# Substitutions in a minibinder against a TfoX C-terminal domain

The starting design is a helical minibinder of 65 residues, modelled with its fourth helix lying against the target, a TfoX C-terminal domain-containing protein from Gammaproteobacteria. All structures and binding outcomes described here are computed rather than measured.

Target sequence: MSNDLLLLKNLGKTSVLWLHAVGIRTVDELRNRGSAGAYMAVCARGFRTSKVLLYALEGALLNIHWNELTPQHKQALLAQARALAQEHEIAHKLR

Starting design: PSLSERERFDRLVDRVLEDLPPETRRRLAAAASRISPATVERRVGIGDPNDLYHVLDEVADELEQ

Co-folded model of the target and the binder:
């Protein structure tokens, strides 16, 4: 089965450990969460990561190496992650 | 040649750190100068940039202790 996270490009022991910690265990689950959503979940757990994880996750879902992302694509991903972080803060406050 | 092992490692580090904030880049680059490529390869694989980032972050923490 190709649903194993370790079979994706850019993802090894560290990235998979972080993904497992936030409840993402399969490729389908990662795809459903999206690269920005997964990245923000890992950050919210307090793991010391960086935007390199965001790039690695996006590349994994697109089956390209993380350093093949264009600057424009990276900027769009960061904007998406910021928007998700803001939505999370708003939703959390309304609880 | 053996000299290219260090050069390959340095280039990989540069790519991992490329888009990071300047202060983070300086901190992790300093850690990279203190660790051998062989030590990194033993601790982690080379296909996940976050494996390298994680090792450098741990080394940087140790240097700050």
């Amino acid at each position: 089965m190709s649903n194993d996270l370790l079979l994706l490009k850019n993802l090894g022991k560290t990235s998979v450990l972080w993904l497992h910690a936030v409840g993402i265990r399969t490729v389908d689950e990662l795809r459903n969460r999206g690269s920005a959503g997964a990245y923000m979940a890992v950050c919210a757990r307090g793991f010391r990561t960086s935007k390199v994880l965001l790039y690695a996750l996006e590349g994994a879902l697109l089956n390209i190496h993380w350093n093949e992302l264009t600057p424009q694509h990276k900027q769009a991903l960061l904007a998406q992650a910021r928007a998700l972080a803001q939505e999370h803060e708003i939703a959390h406050k309304l609880r | 040649p053996s000299l290219s092992e260090r050069e390959r490692f340095d280039r990989l580090v540069d790519r991992v750190l490329e888009d990071l904030p300047p202060e983070t880049r300086r901190r992790l680059a300093a850690a990279a100068s203190r660790i051998s490529p062989a030590t990194v390869e033993r601790r982690v694989g080379i296909g996940d940039p976050n494996d390298l980032y994680h090792v450098l972050d741990e080394v940087a923490d140790e240097l700050e202790q």

Binder Asp48, just before helix 4, hydrogen bonds with target Gly12 and Ser15. Within the helix, Pro49 rests against target Asn10, Val52, Ala56 and Trp66, Asn50 hydrogen bonds to target Ser15, and Asp57 and Asp61 form salt bridges with target Arg48. From helix 1 and the following loop, binder Arg15, Val16 and Asp19 reach a patch comprising target Lys51, Trp66, Asn67 and Lys74.

## 1. Pro49Leu

Predicted affinity is far lower with Pro49Leu. The proline sits against a largely hydrophobic surface, whereas the leucine variant cannot be placed reliably on the target. A compact ring suits the first turn of a helix, and leucine may be too bulky here. The starting design is retained.

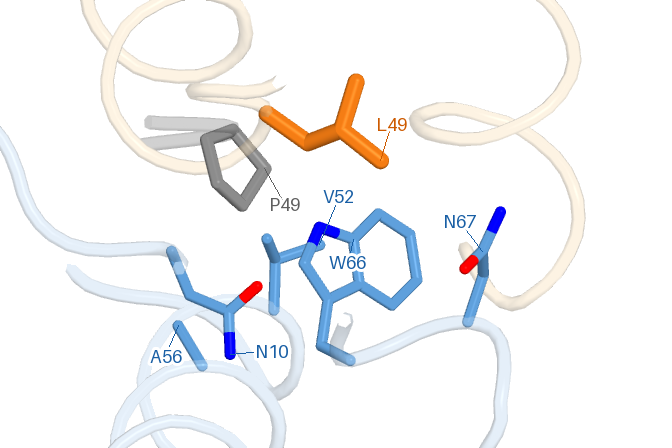
Pro49Leu, with the old side chain in gray, the new one in orange, and target Asn10, Val52, Ala56, Trp66 and Asn67 in blue. Throughout, dashed lines are the polar contacts of just the one model drawn; the text counts only contacts that most of the models share.

## 2. Arg15Val and Asp19Trp

Together, Arg15Val and Asp19Trp are predicted to be deleterious, and neither is kept. Originally Arg15 contacts target Asn67, while Asp19 makes a backbone hydrogen bond to target Lys51 and a salt bridge with Lys74. The variant has no dependable binding mode. Removing these charged side chains is a plausible cause, but their effects cannot be separated.

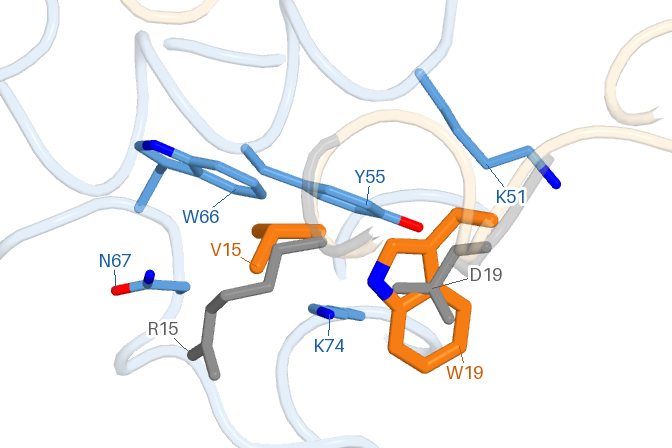
Arg15Val and Asp19Trp laid onto the earlier design's pose, near target Lys51, Asn67 and Lys74.

## 3. His54Gln and Asp57Gln

The pair His54Gln and Asp57Gln is predicted to stabilize the complex greatly. Residue 54 contacts target Thr14 both before and after. Gln57 exchanges the salt bridge with target Arg48 for close packing and hydrogen bonds to both its side chain and its backbone. The longer amide, which can both donate and accept hydrogen bonds, may fit Arg48 better, although neither substitution is tested alone.

Meanwhile, Asp19 loses its backbone bond to target Lys51 and its salt bridge, and Asn50 loses a bond to the backbone of target Leu53. This variant becomes the best design so far.

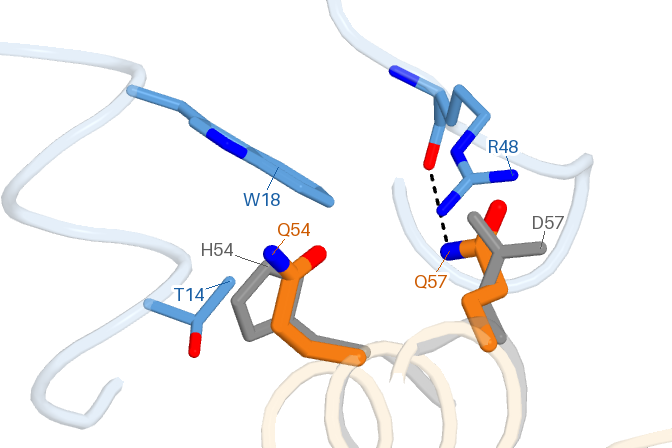
His54Gln and Asp57Gln with target Thr14, Trp18 and Arg48.

## 4. Val16Phe and Asp19Phe

Combining Val16Phe with Asp19Phe is computed to be strongly unfavorable. Residue 16 trades contact with target Trp66 for Val52. Where Asp19 touched target Lys51 and hydrogen bonded to Tyr55, Phe19 lies against Lys51, Val52, Tyr55 and Trp66 without that bond. Gln57 also loses its bond to the target Arg48 backbone. Broader hydrophobic contact apparently fails to repay the polar losses.

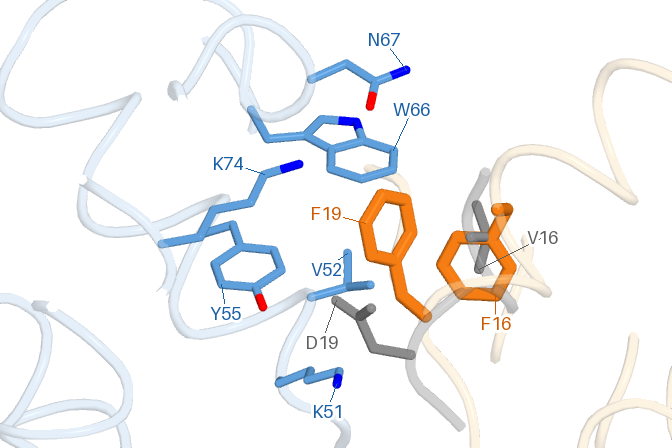
Val16Phe and Asp19Phe beside target Lys51, Val52, Tyr55 and Trp66.

## 5. Pro21Asp and Gln57Tyr

With Pro21Asp and Gln57Tyr, predicted affinity is much lower. Neither residue at position 21 makes persistent contact with the target. Tyr57 still leans on target Arg48 but lacks the glutamine's hydrogen bonds, a likely cost. Binder Pro49 and Tyr53 also lose contact with target Ala56 and Thr49, respectively.

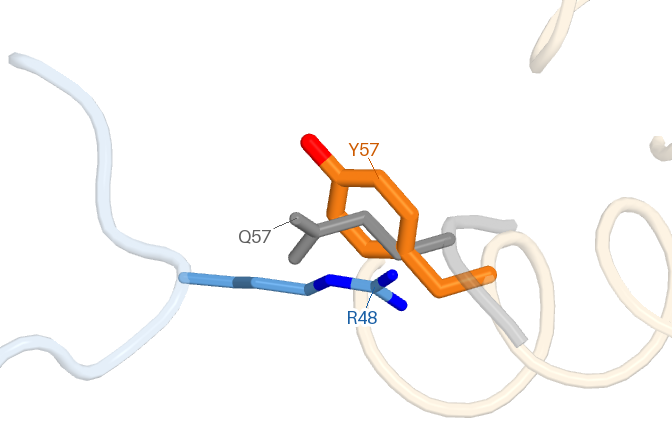
Gln57Tyr beside target Arg48.

## 6. Gln57Tyr

On its own, Gln57Tyr is predicted to destabilize the complex severely. Again, contact with target Arg48 survives without the hydrogen bonds, and here Asp19 also loses its bond to target Tyr55. Binder Arg27 no longer lies near the like charge of Arg48, but any relief is insufficient. Tyrosine alone thus causes a large predicted loss, and Gln57 stays.

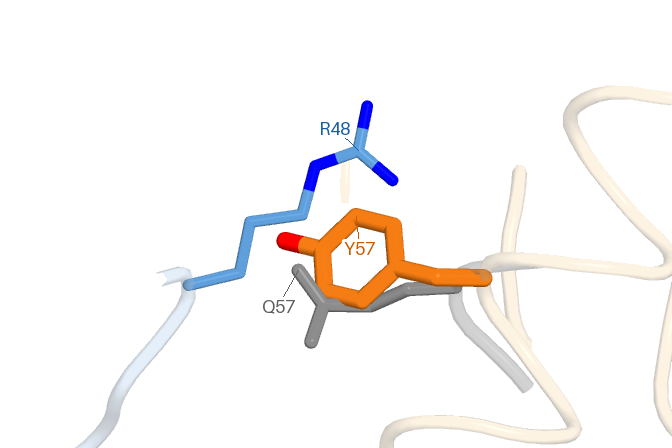
The single substitution Gln57Tyr with target Arg48.

## 7. Asn50Arg

Asn50Arg is predicted to be highly deleterious. The asparagine fits among target Thr14, Trp18 and Leu53 while hydrogen bonding to Ser15, and with arginine no convincing complex emerges. The site probably lacks room for a long, charged side chain.

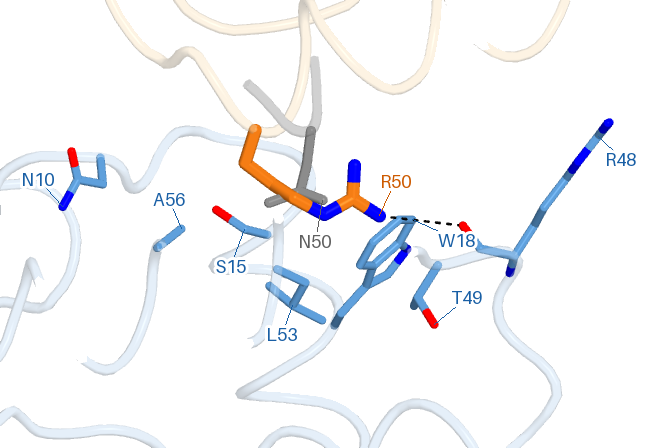
Asn50Arg among target residues including Ser15, Trp18 and Leu53.

## 8. Leu12Glu and Val16Met

The variant carrying Leu12Glu and Val16Met has far lower predicted affinity. Glu12 contacts and hydrogen bonds to target Trp66, which leucine only grazed. However, Met16 merely brushes target Val52 and Trp66, where valine sat against the tryptophan, and Asp19 loses its bond to target Tyr55. Looser packing or the cost of partly burying a charge could outweigh the new bond.

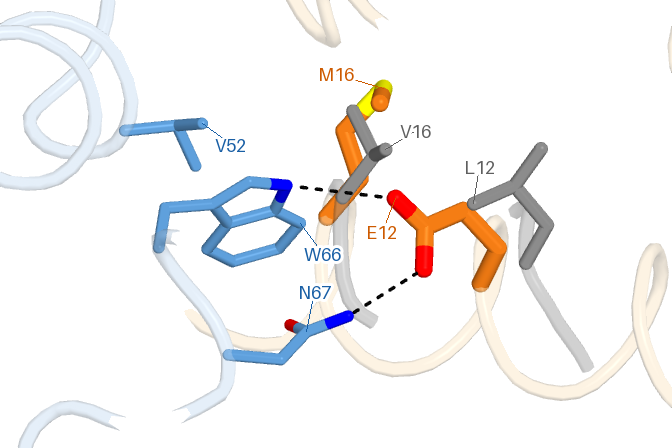
Leu12Glu and Val16Met with target Val52, Trp66 and Asn67.

## 9. Leu20Asp

Leu20Asp is computed to be favorable. Both side chains make only glancing contact with target Ser50, so local contacts do not explain the gain. Elsewhere, binder Glu18 gains a salt bridge with target Lys74, and binder Leu12 and Asp19 settle against target Trp66 and Tyr55, respectively. Tyr53 loses contact with target Thr49, and Gln57 its bond to the target Arg48 backbone. The loop may be adjusting around its new charge. Asp20 is carried forward.

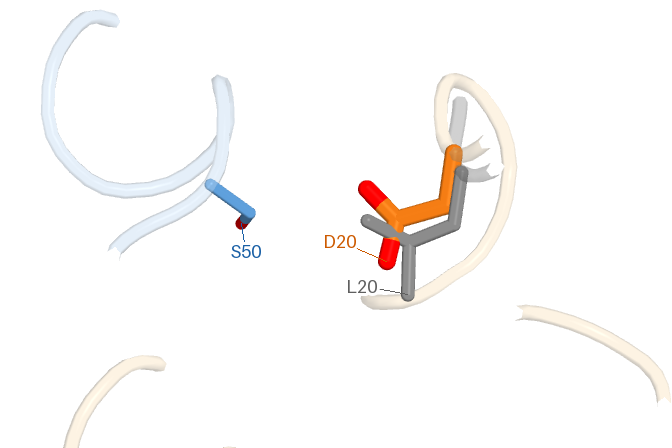
Leu20Asp next to target Ser50.

## 10. Tyr53Leu

Predicted affinity is higher with Tyr53Leu. On helix 4, the tyrosine contacted only target Ser50, whereas leucine meets both Thr49 and Ser50. Binder Val16 and Asp19 gain contacts with target Val52 and Lys51, respectively, and Asp20 now hydrogen bonds to Ser50. Arg15 gives up its packing against target Asn67, and Gln54 a bond to the target Arg48 backbone. The smaller side chain may let the binder seat more closely. This is now the best design so far.

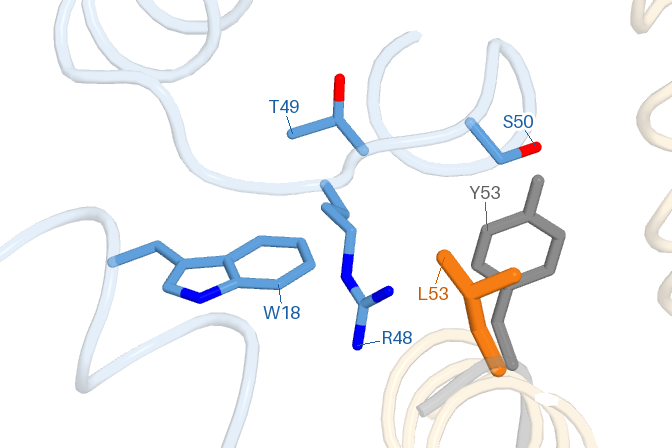
Tyr53Leu with target Trp18, Arg48, Thr49 and Ser50.

## 11. Glu18Trp and Asp19Thr

Introducing Glu18Trp and Asp19Thr is predicted to destabilize the complex greatly. Both acidic residues formed salt bridges with target Lys74. Trp18 finds no lasting partner, while Thr19 keeps the contact with target Lys51 and the hydrogen bond to Tyr55. Arg15 also loses a bond to the target Asn67 backbone. Leaving Lys74 without its acidic partners is a likely explanation.

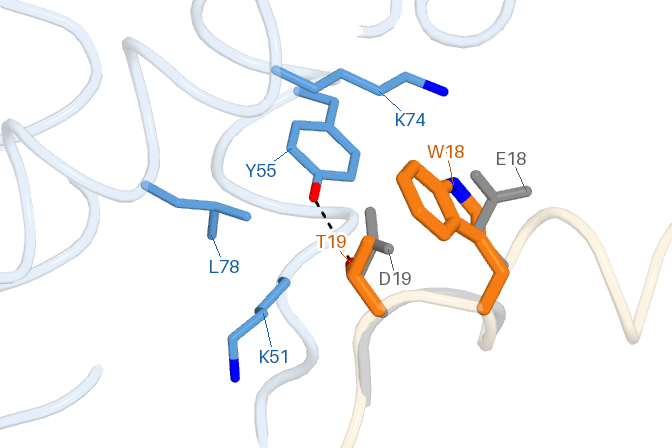
Glu18Trp and Asp19Thr near target Lys51, Tyr55, Lys74 and Leu78.

## 12. Pro49Val

The substitution Pro49Val is computed to be unfavorable. Valine preserves the contacts with target Val52 and Trp66 but misses Ala56. Among other shifts, Asp19 loses its salt bridge with target Lys74 and Arg15 its bond to the target Asn67 backbone. As with leucine, hydrophobicity seems unable to replace proline's shape and rigidity.

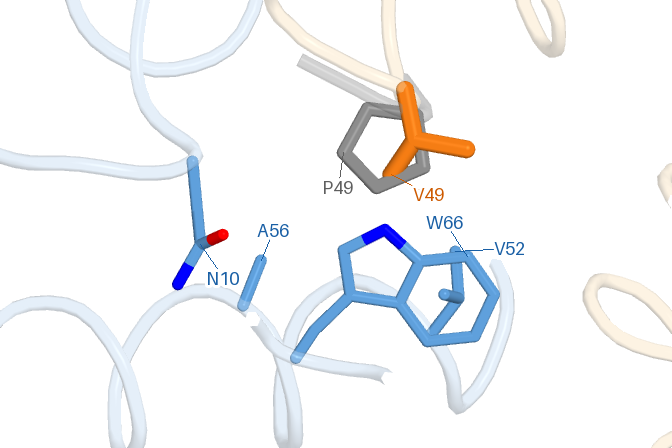
Pro49Val with target Asn10, Val52, Ala56 and Trp66.

## 13. Pro21Trp

Pro21Trp leaves predicted affinity far lower. Unlike proline, which has no consistent target partner, tryptophan lies against target Arg48 and Thr49 and hydrogen bonds to the Thr49 backbone. Yet binder Arg15, Glu18 and Asp19 lose interactions with target Asn67, Lys74 and Lys51, respectively. Accommodating the indole may displace the neighbouring segment.

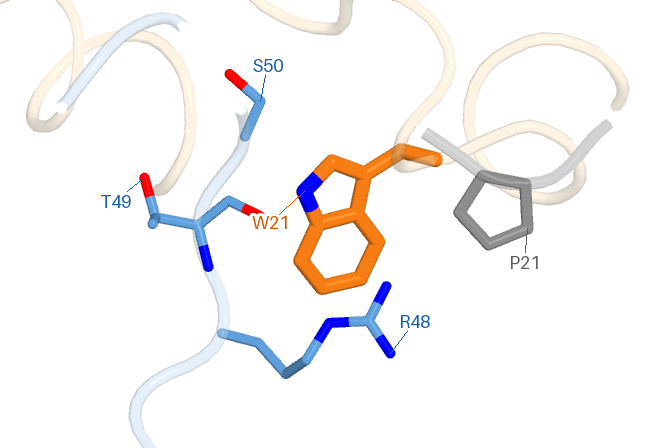
Pro21Trp, with the old binder laid onto the new pose, beside target Arg48, Thr49 and Ser50.

## 14. Asn50Phe

Asn50Phe is computed to be strongly unfavorable. Phenylalanine cannot supply asparagine's hydrogen bond to target Ser15, and the binder's placement becomes uncertain. Together with the arginine result, this suggests that the site beside target Trp18 and Leu53 needs a small polar residue despite these hydrophobic neighbours.

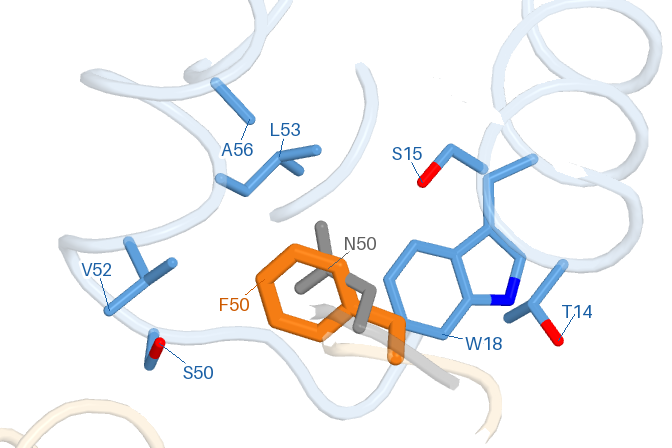
Asn50Phe among target residues including Thr14, Ser15, Trp18 and Leu53.

## 15. Gln57Met and Asp61Leu

Gln57Met and Asp61Leu are jointly predicted to be very deleterious. Met57 contacts target Arg48 without glutamine's hydrogen bond, and Leu61 scarcely reaches the arginine with which aspartate formed a salt bridge. Asp19 also loses its bridge to target Lys74. Arg48 appears to need polar partners.

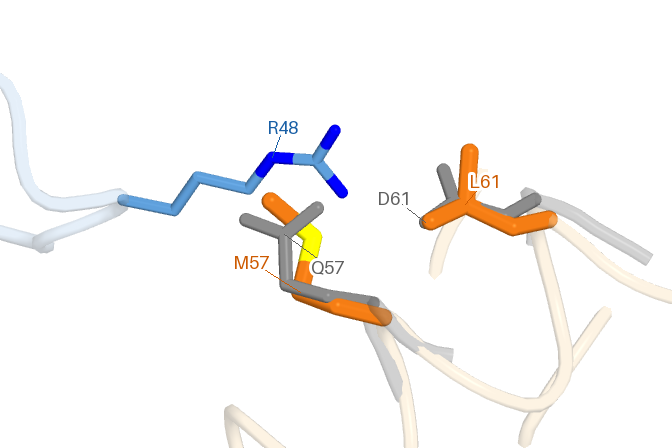
Gln57Met and Asp61Leu with target Arg48.

## 16. Asp48Gln and Leu53Ala

The combination of Asp48Gln and Leu53Ala is predicted to be roughly neutral. Gln48 still contacts target Leu11 and Gly12, but loses Asn10 and the hydrogen bonds to Gly12 and Ser15. Ala53 loses target Thr49 and only skims Ser50. Some contacts of binder Asp19 and Asn50 also disappear. New interactions of binder Pro49 with target Asn10, and of binder Asp51 with target Gly12, may compensate. The pair is not adopted.

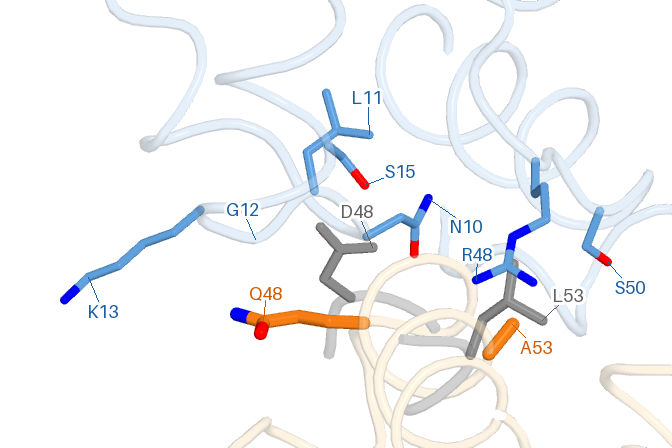
Asp48Gln and Leu53Ala near target Asn10, Leu11, Gly12, Ser15 and Ser50.

## The final design and what the target favors

The best design overall carries Leu20Asp, Tyr53Leu, His54Gln and Asp57Gln. Its predicted affinity is far higher than that of the starting design, and its interface is modelled with confidence.

Final design: PSLSERERFDRLVDRVLEDDPPETRRRLAAAASRISPATVERRVGIGDPNDLLQVLQEVADELEQ

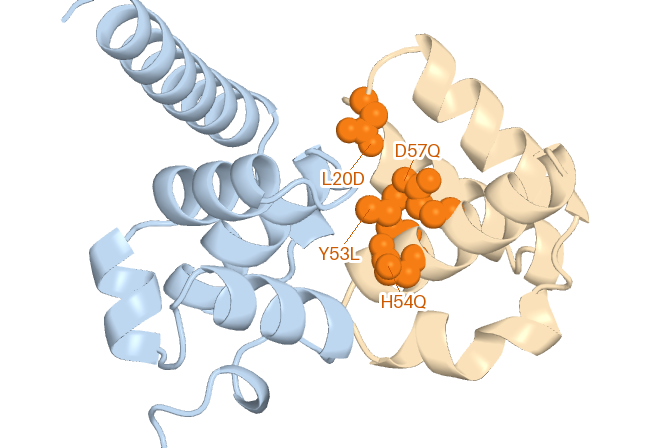
The final complex, with the target in pale blue, the binder in pale orange and side chains that differ from the start as orange spheres.

The predictions favor a compact anchor at the start of helix 4, with Pro49 against target Val52, Ala56 and Trp66, and Asn50 hydrogen bonded to target Ser15. Further along, they prefer leucine to tyrosine at position 53, glutamines at 54 and 57 as a pair, and polar partners for target Arg48, supplied by Gln57 and Asp61. Binder Asp48 and Asp51 hydrogen bond to the target around Gly12, Thr14 and Ser15, although positions 48 and 53 tolerate one joint replacement.

On helix 1 and its loop, the predictions favor keeping the aliphatic Leu12 and Val16 against target Trp66, and acidic residues at 18, 19 and 20 facing target Lys74, Tyr55, Lys51 and Ser50. Much of this evidence comes from paired substitutions. They disfavor replacing Pro49, adding bulk at 21 or 50, and exchanging the polar partners of target Arg48 and Lys74 for hydrophobic residues, even when the new side chains touch more of the target.